# A helical minibinder against the chaperone FliS

The starting design was a three-helix minibinder of 71 residues, set against FliS, a flagellar secretion chaperone from Thermotogota. Its third helix formed the centre of the interface, with the other two on either side. All structures and outcomes here were predicted by computer, and none was measured in an experiment.

Target sequence: MAGKEYSKYYTENQIMTASPAKLVSMLYEGAIKFIDEAVEAINSEDFIKANEKIKRVQDIVLELNLALDMERGGALAQNLRALYNYVFQRLIQANVKKDNDILKEVRGIISDLNSTWKEAMKTLGNTANIASDPNKPRFNISI

Starting design: MTNSEFLKETGRQVIELAKGLPPEQQKEVKKMVDKILKKAEEEGAADTPEGFLRVLAALAAIANAVTFLLR

Predicted starting complex, target first:
Amino acid sequence: MAGKEYSKYYTENQIMTASPAKLVSMLYEGAIKFIDEAVEAINSEDFIKANEKIKRVQDIVLELNLALDMERGGALAQNLRALYNYVFQRLIQANVKKDNDILKEVRGIISDLNSTWKEAMKTLGNTANIASDPNKPRFNISI
Amino acid sequence: MTNSEFLKETGRQVIELAKGLPPEQQKEVKKMVDKILKKAEEEGAADTPEGFLRVLAALAAIANAVTFLLR
């Protein structure tokens, strides 16, 4: 699943060498790139390409939604699924209407997710580094 | 349930999820959630759909980070 969506945007070498936290960031960034390509396609009246790119964003949103299927997140996962279901339904409407304003709305939500993810992983990763191995040479998890 | 109550409940659930993490990380998660909810209340974010969704997205991103670390 996750590797399939990554490989549509990144090389296998980029995927094989990315940290797990980087892979999540790559999903958010890939969705933003596909949205931008869909907006450009709609502006050029290339509706076949626009449909294709919007469907790629939908696939990424599904992958992010499935990431909330952790056993411990039962009721929490239900609350957060409202966000991802909303985004998915807006993408359907954007595709049906070829509406770039809806795509820009979705882009903003995904951009906020990416920014907050990076900040959280930096903060929590720094805490883990301090607590367990402050000299660890790996790239810091960044948000 | 109001939008404000929904956001606060979601935040409490993120803090509950974090109880599987080491104590220092639990403190940081609580700080991040409390900061988000306090800012949301101060800005009246729950009063608009856009504000509500932005806060929910922030809580979702933190929940994802906690889930990632629990693996």
């Amino acid at each position: 699943m996750a590797g399939k969506e990554y490989s549509k945007y990144y090389t296998e070498n980029q995927i094989m060498t990315a940290s797990p936290a980087k892979l999540v960031s790559m999903l958010y960034e890939g969705a933003i790139k596909f949205i931008d390509e869909a907006v450009e396609a709609i502006n050029s009246e290339d509706f076949i390409k626009a449909n294709e790119k919007i469907k790629r964003v939908q696939d990424i949103v599904l992958e992010l939604n499935l990431a909330l299927d952790m056993e411990r997140g039962g009721a929490l996962a239900q609350n957060l699924r409202a966000l991802y279901n909303y985004v998915f339904q807006r993408l359907i409407q954007a595709n049906v209407k070829k509406d770039n304003d809806i795509l820009k709305e979705v882009r903003g939500i995904i951009s906020d997710l990416n920014s907050t993810w990076k900040e959280a992983m930096k903060t929590l990763g720094n805490t883990a580094n301090i607590a367990s191995d402050p000299n660890k040479p790996r790239f810091n998890i960044s948000i | 349930m109001t939008n404000s109550e929904f956001l606060k409940e979601t935040g409490r659930q993120v803090i509950e999820l974090a109880k599987g993490l080491p104590p220092e990380q639990q403190k940081e998660v609580k700080k991040m959630v409390d900061k988000i909810l306090k800012k949301a209340e101060e800005e009246g974010a729950a009063d608009t759909p856009e504000g509500f969704l932005r806060v929910l997205a922030a809580l979702a991103a933190i929940a994802n980070a906690v889930t990632f670390l629990l693996r």

On binder helix 3, Ala57, Ala60, Ala61 and Ala65 lay along a hydrophobic surface formed by the target's Leu80, Leu113, Trp117 and Met121, while binder Arg54 made a salt bridge with target Asp112. Helix 1 rested against target Leu76 and Asn79, and helix 2 covered the area around target Leu124.

## The central helix and the Leu124 patch

The first variant, A58K on helix 3, gave a large predicted gain. Alanine had only grazed target Thr116, whereas lysine lay against it. The longer side chain probably filled open space, and its positive charge may have suited nearby target Asp112. This became the working design.

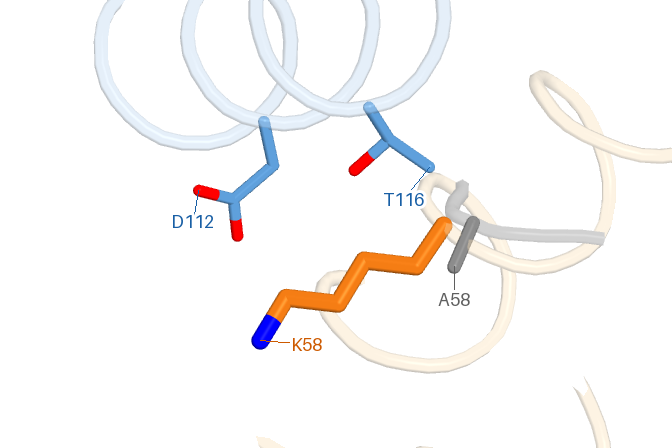
A58K is shown beside target Asp112 and Thr116, with the old side chain gray, the new one orange and target residues blue. Throughout, dashed lines are the polar contacts of just the one model drawn; the text goes by what most predictions agree on, which may be fewer bonds.

With V29L/R54K, predicted affinity decreased, and the pair was dropped. On helix 2, leucine kept little of valine's contact with target Leu124. On helix 3, lysine, which lacks arginine's reach and broad charged group, lost the salt bridge to target Asp112. Either loss could have been responsible.

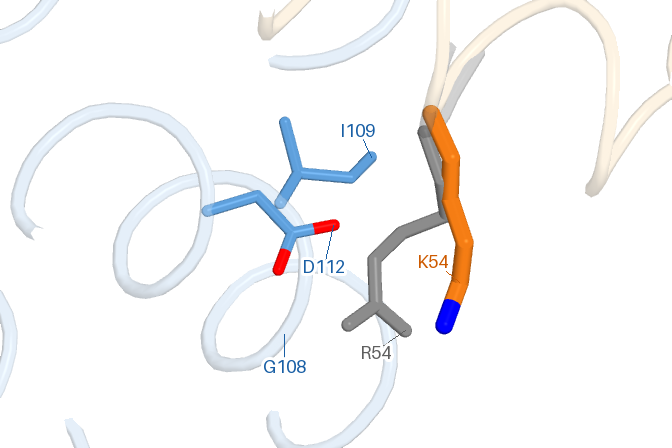
R54K is shown with target Gly108, Ile109 and Asp112.

E24F/A65W was expected to be a much weaker binder. Phenylalanine met target Thr127, and tryptophan added target Ala21, Ala120 and Leu124 to alanine's contacts. However, binder Gln25 lost its hydrogen bond to the target's Leu124 backbone, and binder Glu28 and Met32 each lost a contact. The added bulk may have displaced helix 2.

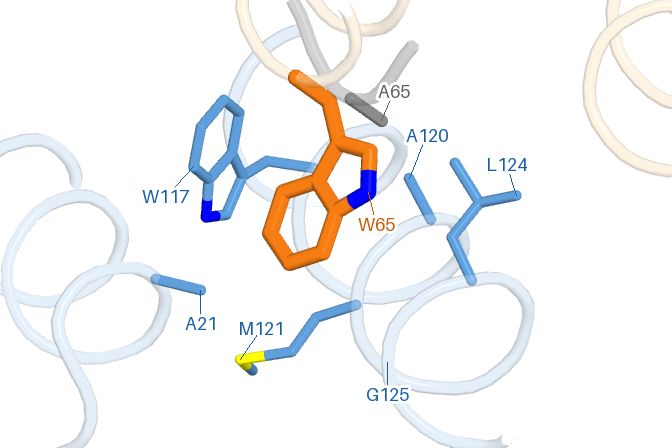
A65W is shown among target Ala21, Trp117, Ala120, Met121 and Leu124.

M32Q, on helix 2, brought a predicted loss. Methionine had nestled against target Ala120 and Leu124, while glutamine only skimmed the area. A polar amide was presumably a poorer match for those nonpolar side chains, and methionine stayed.

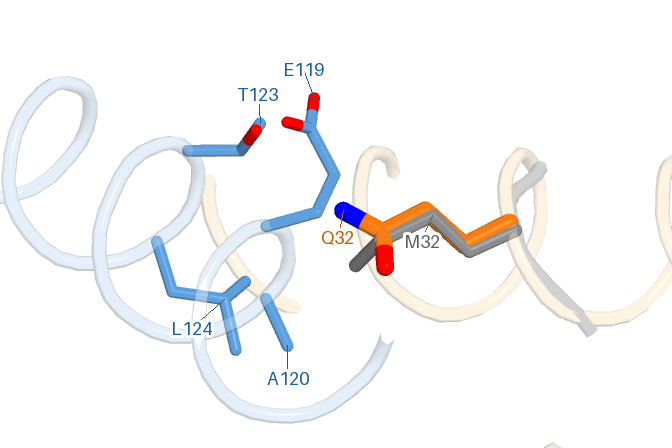
M32Q is shown with target Glu119, Ala120, Thr123 and Leu124.

## The flanking helices and their neighbours

For V14T/Q25M, predicted affinity increased greatly, making this the working design. On helix 1, threonine touched target Leu76 more lightly than valine had. On helix 2, methionine gave up the backbone hydrogen bond but lay along target Leu124, Thr127 and Ala128. Binder Ala63, Asn64 and Thr67 gained contacts with target Leu76, Leu80 and Asp69, respectively, suggesting that the pair let helix 3 settle better.

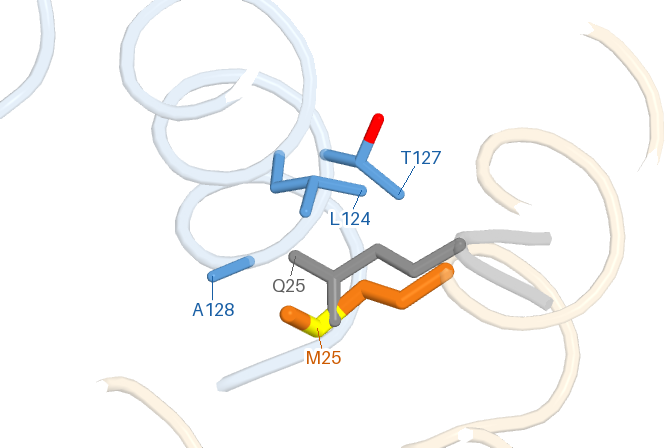
Q25M is shown with target Leu124, Thr127 and Ala128.

M25Q/P49K was predicted to be advantageous and was carried forward. The restored glutamine regained its hydrogen bond to target Leu124 while keeping methionine's neighbours. Early in helix 3, lysine reached target Tyr86, where proline had made no lasting contact. Either edit, or both, could have supplied the benefit.

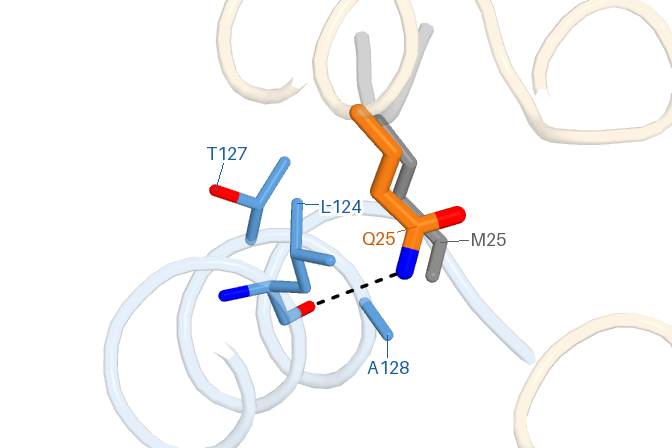
M25Q is shown beside target Leu124, Thr127 and Ala128.

L17Y/K58N produced a large predicted loss. On helix 1, tyrosine kept leucine's contact with target Leu76 and added Arg72 and Gly73. Asparagine formed a hydrogen bond to target Thr116 but no longer reached Asp112. Given the earlier result for A58K, removing lysine was a likely cause, although tyrosine may have contributed.

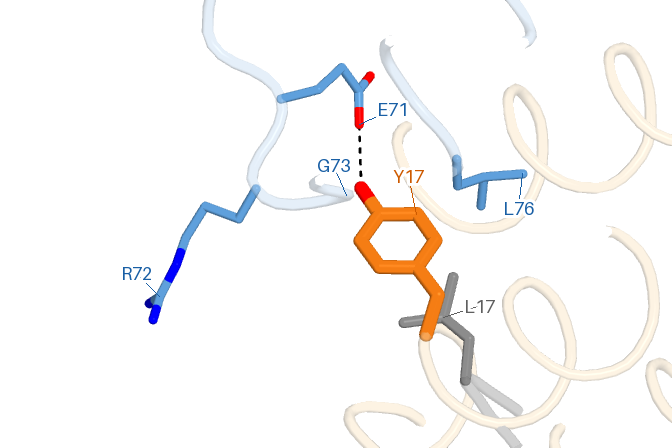
L17Y is shown with target Glu71, Arg72, Gly73 and Leu76.

I62M, on helix 3, left predicted affinity about the same. Methionine kept isoleucine's contact with target Thr116 and added Ala120, but binder Met32 and Ala61 parted from target Leu124 and Trp117, respectively. These changes may have cancelled out, and the working design kept isoleucine.

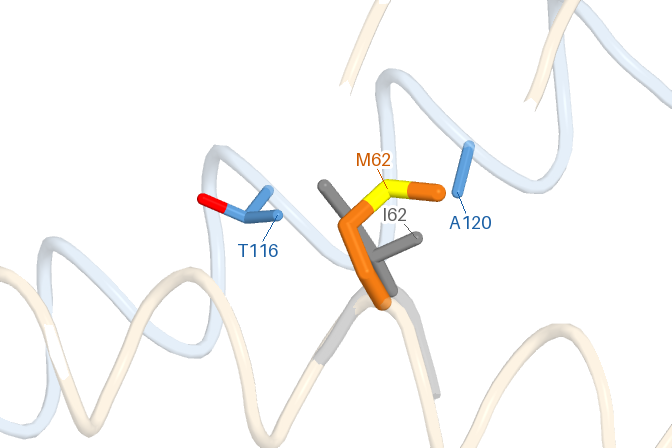
I62M is shown beside target Thr116 and Ala120.

## The binder's C-terminal end and the target's loops

T67Y/R71Q was predicted to be highly damaging. Binder Thr67 had fitted against Asp69, Arg72 and Gly73 in a target loop. Tyrosine made a hydrogen bond to that aspartate but left the other two, and glutamine kept little of the terminal arginine's contact with target Arg72. The new bond apparently could not offset the poorer fit.

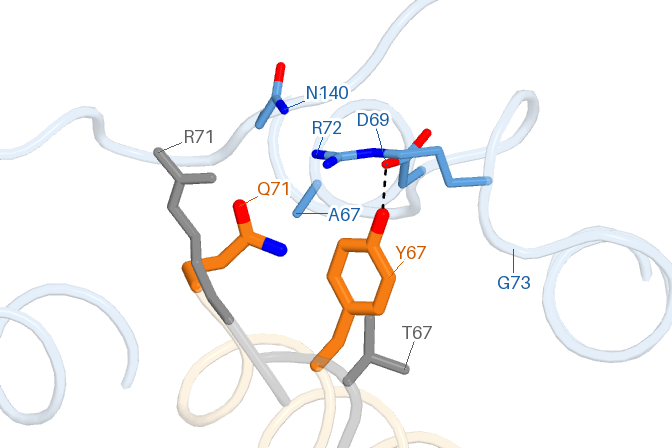
T67Y/R71Q is shown with target Asp69, Arg72, Gly73 and Asn140.

E28D/R71K was expected to be a weaker binder. Aspartate on helix 2 touched target Thr123, as glutamate had. The terminal lysine left target Arg72 and sat near target Lys136, so repulsion between like charges was a plausible explanation, though that edit was not tested alone.

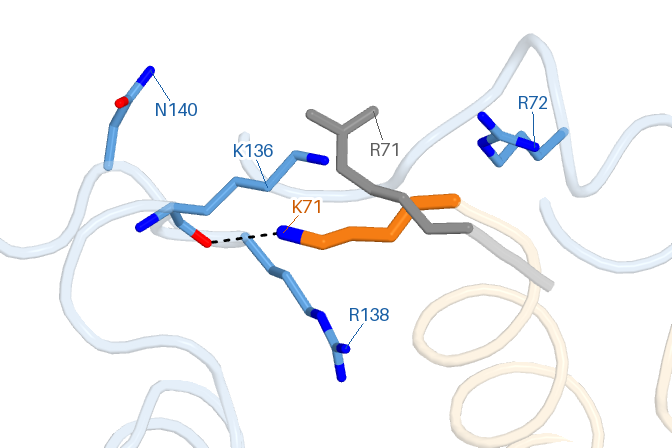
R71K is shown with target Arg72, Lys136, Arg138 and Asn140.

E28S/F68N was predicted to be tolerated, with little net change, and was not kept. Serine loosened the contact with target Thr123, and asparagine retained phenylalanine's contact with target Trp117 but lost Pro20. A new salt bridge between binder Arg71 and target Asp69 may have compensated.

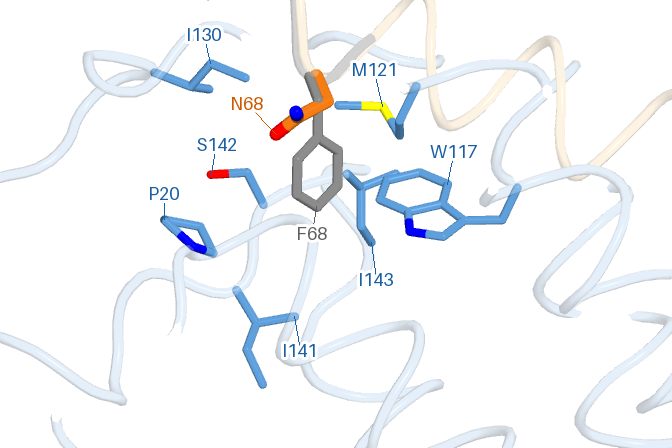
F68N is shown with target residues including Pro20, Trp117 and Met121.

## The hydrophobic face and its edges

With L53M/A65W, predicted affinity decreased sharply. Methionine kept leucine's contact with target Tyr86 but exchanged Ile109 for Leu83. Tryptophan again spread across the target and hydrogen-bonded to its Ala120 backbone, yet the binder shifted, and its Asn64 and Phe68 lost target Leu80 and Trp117, respectively. Two large losses sharing A65W suggested that the ring was too bulky.

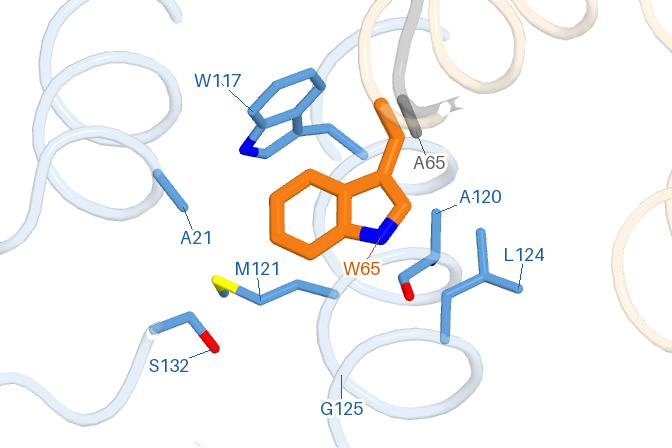
A65W is shown with target Ala21, Trp117, Ala120, Met121 and Leu124.

T14I, on helix 1, caused a large predicted loss. Isoleucine pressed against target Leu76, which threonine had only brushed. Binder Gln13 regained a hydrogen bond to target Asn79, but binder Asn64 lost target Leu80, an arrangement resembling that seen with valine. The small, polar threonine perhaps allowed helix 3 to sit better than either hydrophobic residue did.

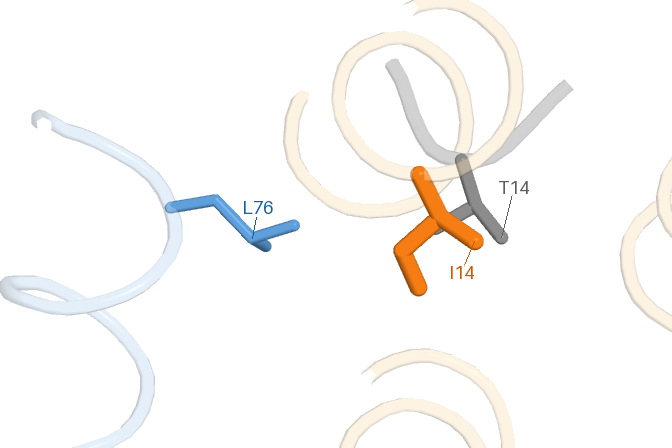
T14I is shown beside target Leu76.

E24Y/A65M was predicted to be roughly neutral and was not adopted. Tyrosine made fuller contact with target Thr127 than glutamate had, and methionine extended beyond target Trp117 to Ala120 and Met121. Its flexible chain probably adapted where tryptophan could not, but the extra contacts brought no clear benefit.

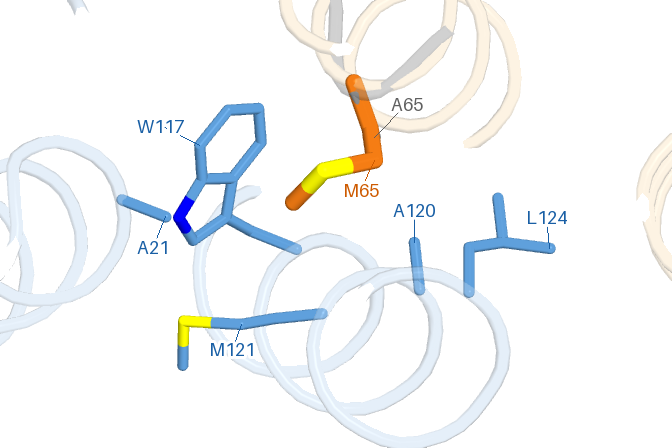
A65M is shown among target Ala21, Trp117, Ala120, Met121 and Leu124.

A57W was expected to be a far weaker binder. Alanine had sat against target Leu113, and tryptophan also reached target Leu83, Tyr84, Val87 and Ile109. Meanwhile, binder Leu53 and Arg54 lost their packing against target Ile109, and Arg54 also against target Asp112. The ring probably wedged this stretch of helix 3 away.

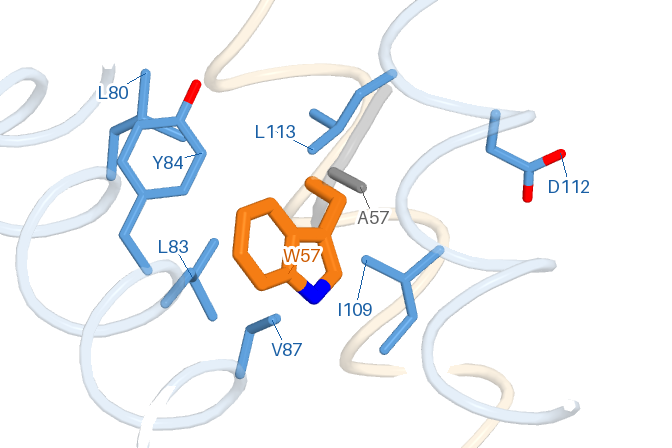
A57W is shown with target Leu83, Tyr84, Val87, Ile109 and Leu113.

K58R/T67Y was predicted to be strongly damaging. Arginine formed a salt bridge with target Asp112 but gave up lysine's contact with Thr116. Tyrosine lay against target Arg72 and Leu76, leaving Asp69 and Gly73. Both variants containing T67Y fared very poorly, hinting that the loop suited a smaller residue, although neither isolated that edit.

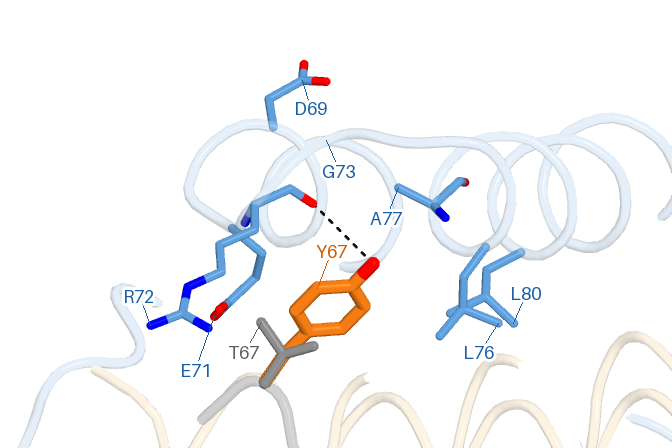
T67Y is shown with target Asp69, Arg72, Gly73 and Leu76.

## The interface as a whole

The best design overall came from the M25Q/P49K variant. It differed from the start by V14T/P49K/A58K, had a confidently modelled interface, and was expected to be a much stronger binder.

Final design: MTNSEFLKETGRQTIELAKGLPPEQQKEVKKMVDKILKKAEEEGAADTKEGFLRVLAKLAAIANAVTFLLR

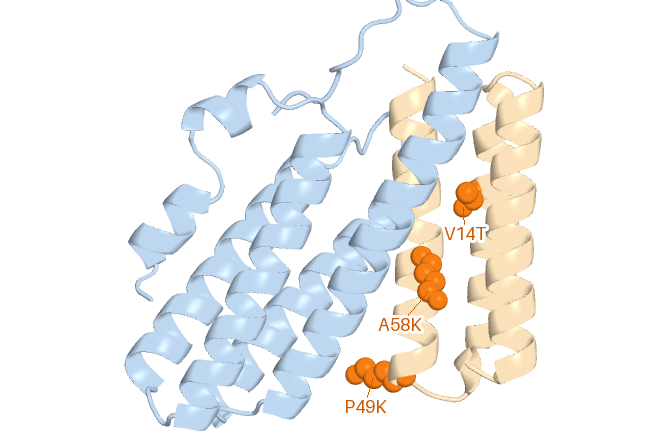
The final complex is shown with the target pale blue, the binder pale orange and side chains that differ from the start as orange spheres.

The predictions favored a central helix presenting alanines at binder positions 57, 60, 61 and 65 to the target's Leu80, Leu113 and Trp117, though methionine appeared tolerable at 65. Beside these, they favored the long, positive Arg54 and Lys58 near target Asp112 and Thr116, and possibly Lys49 against target Tyr86.

On the flanks, they favored a small, polar threonine at binder position 14 and a hydrophobic methionine at 32. Paired edits gave more tentative support to binder Gln25 and Val29 against target Leu124, and to binder Thr67 and Arg71 against the target's Arg72 loop.

The edits to avoid were tryptophan at binder position 57, isoleucine at 14, glutamine at 32 and, probably, tryptophan at 65 or tyrosine at 67. Larger side chains often gained contacts of their own while other residues lost theirs, so the predictions favored added reach only where the central helix stayed well seated.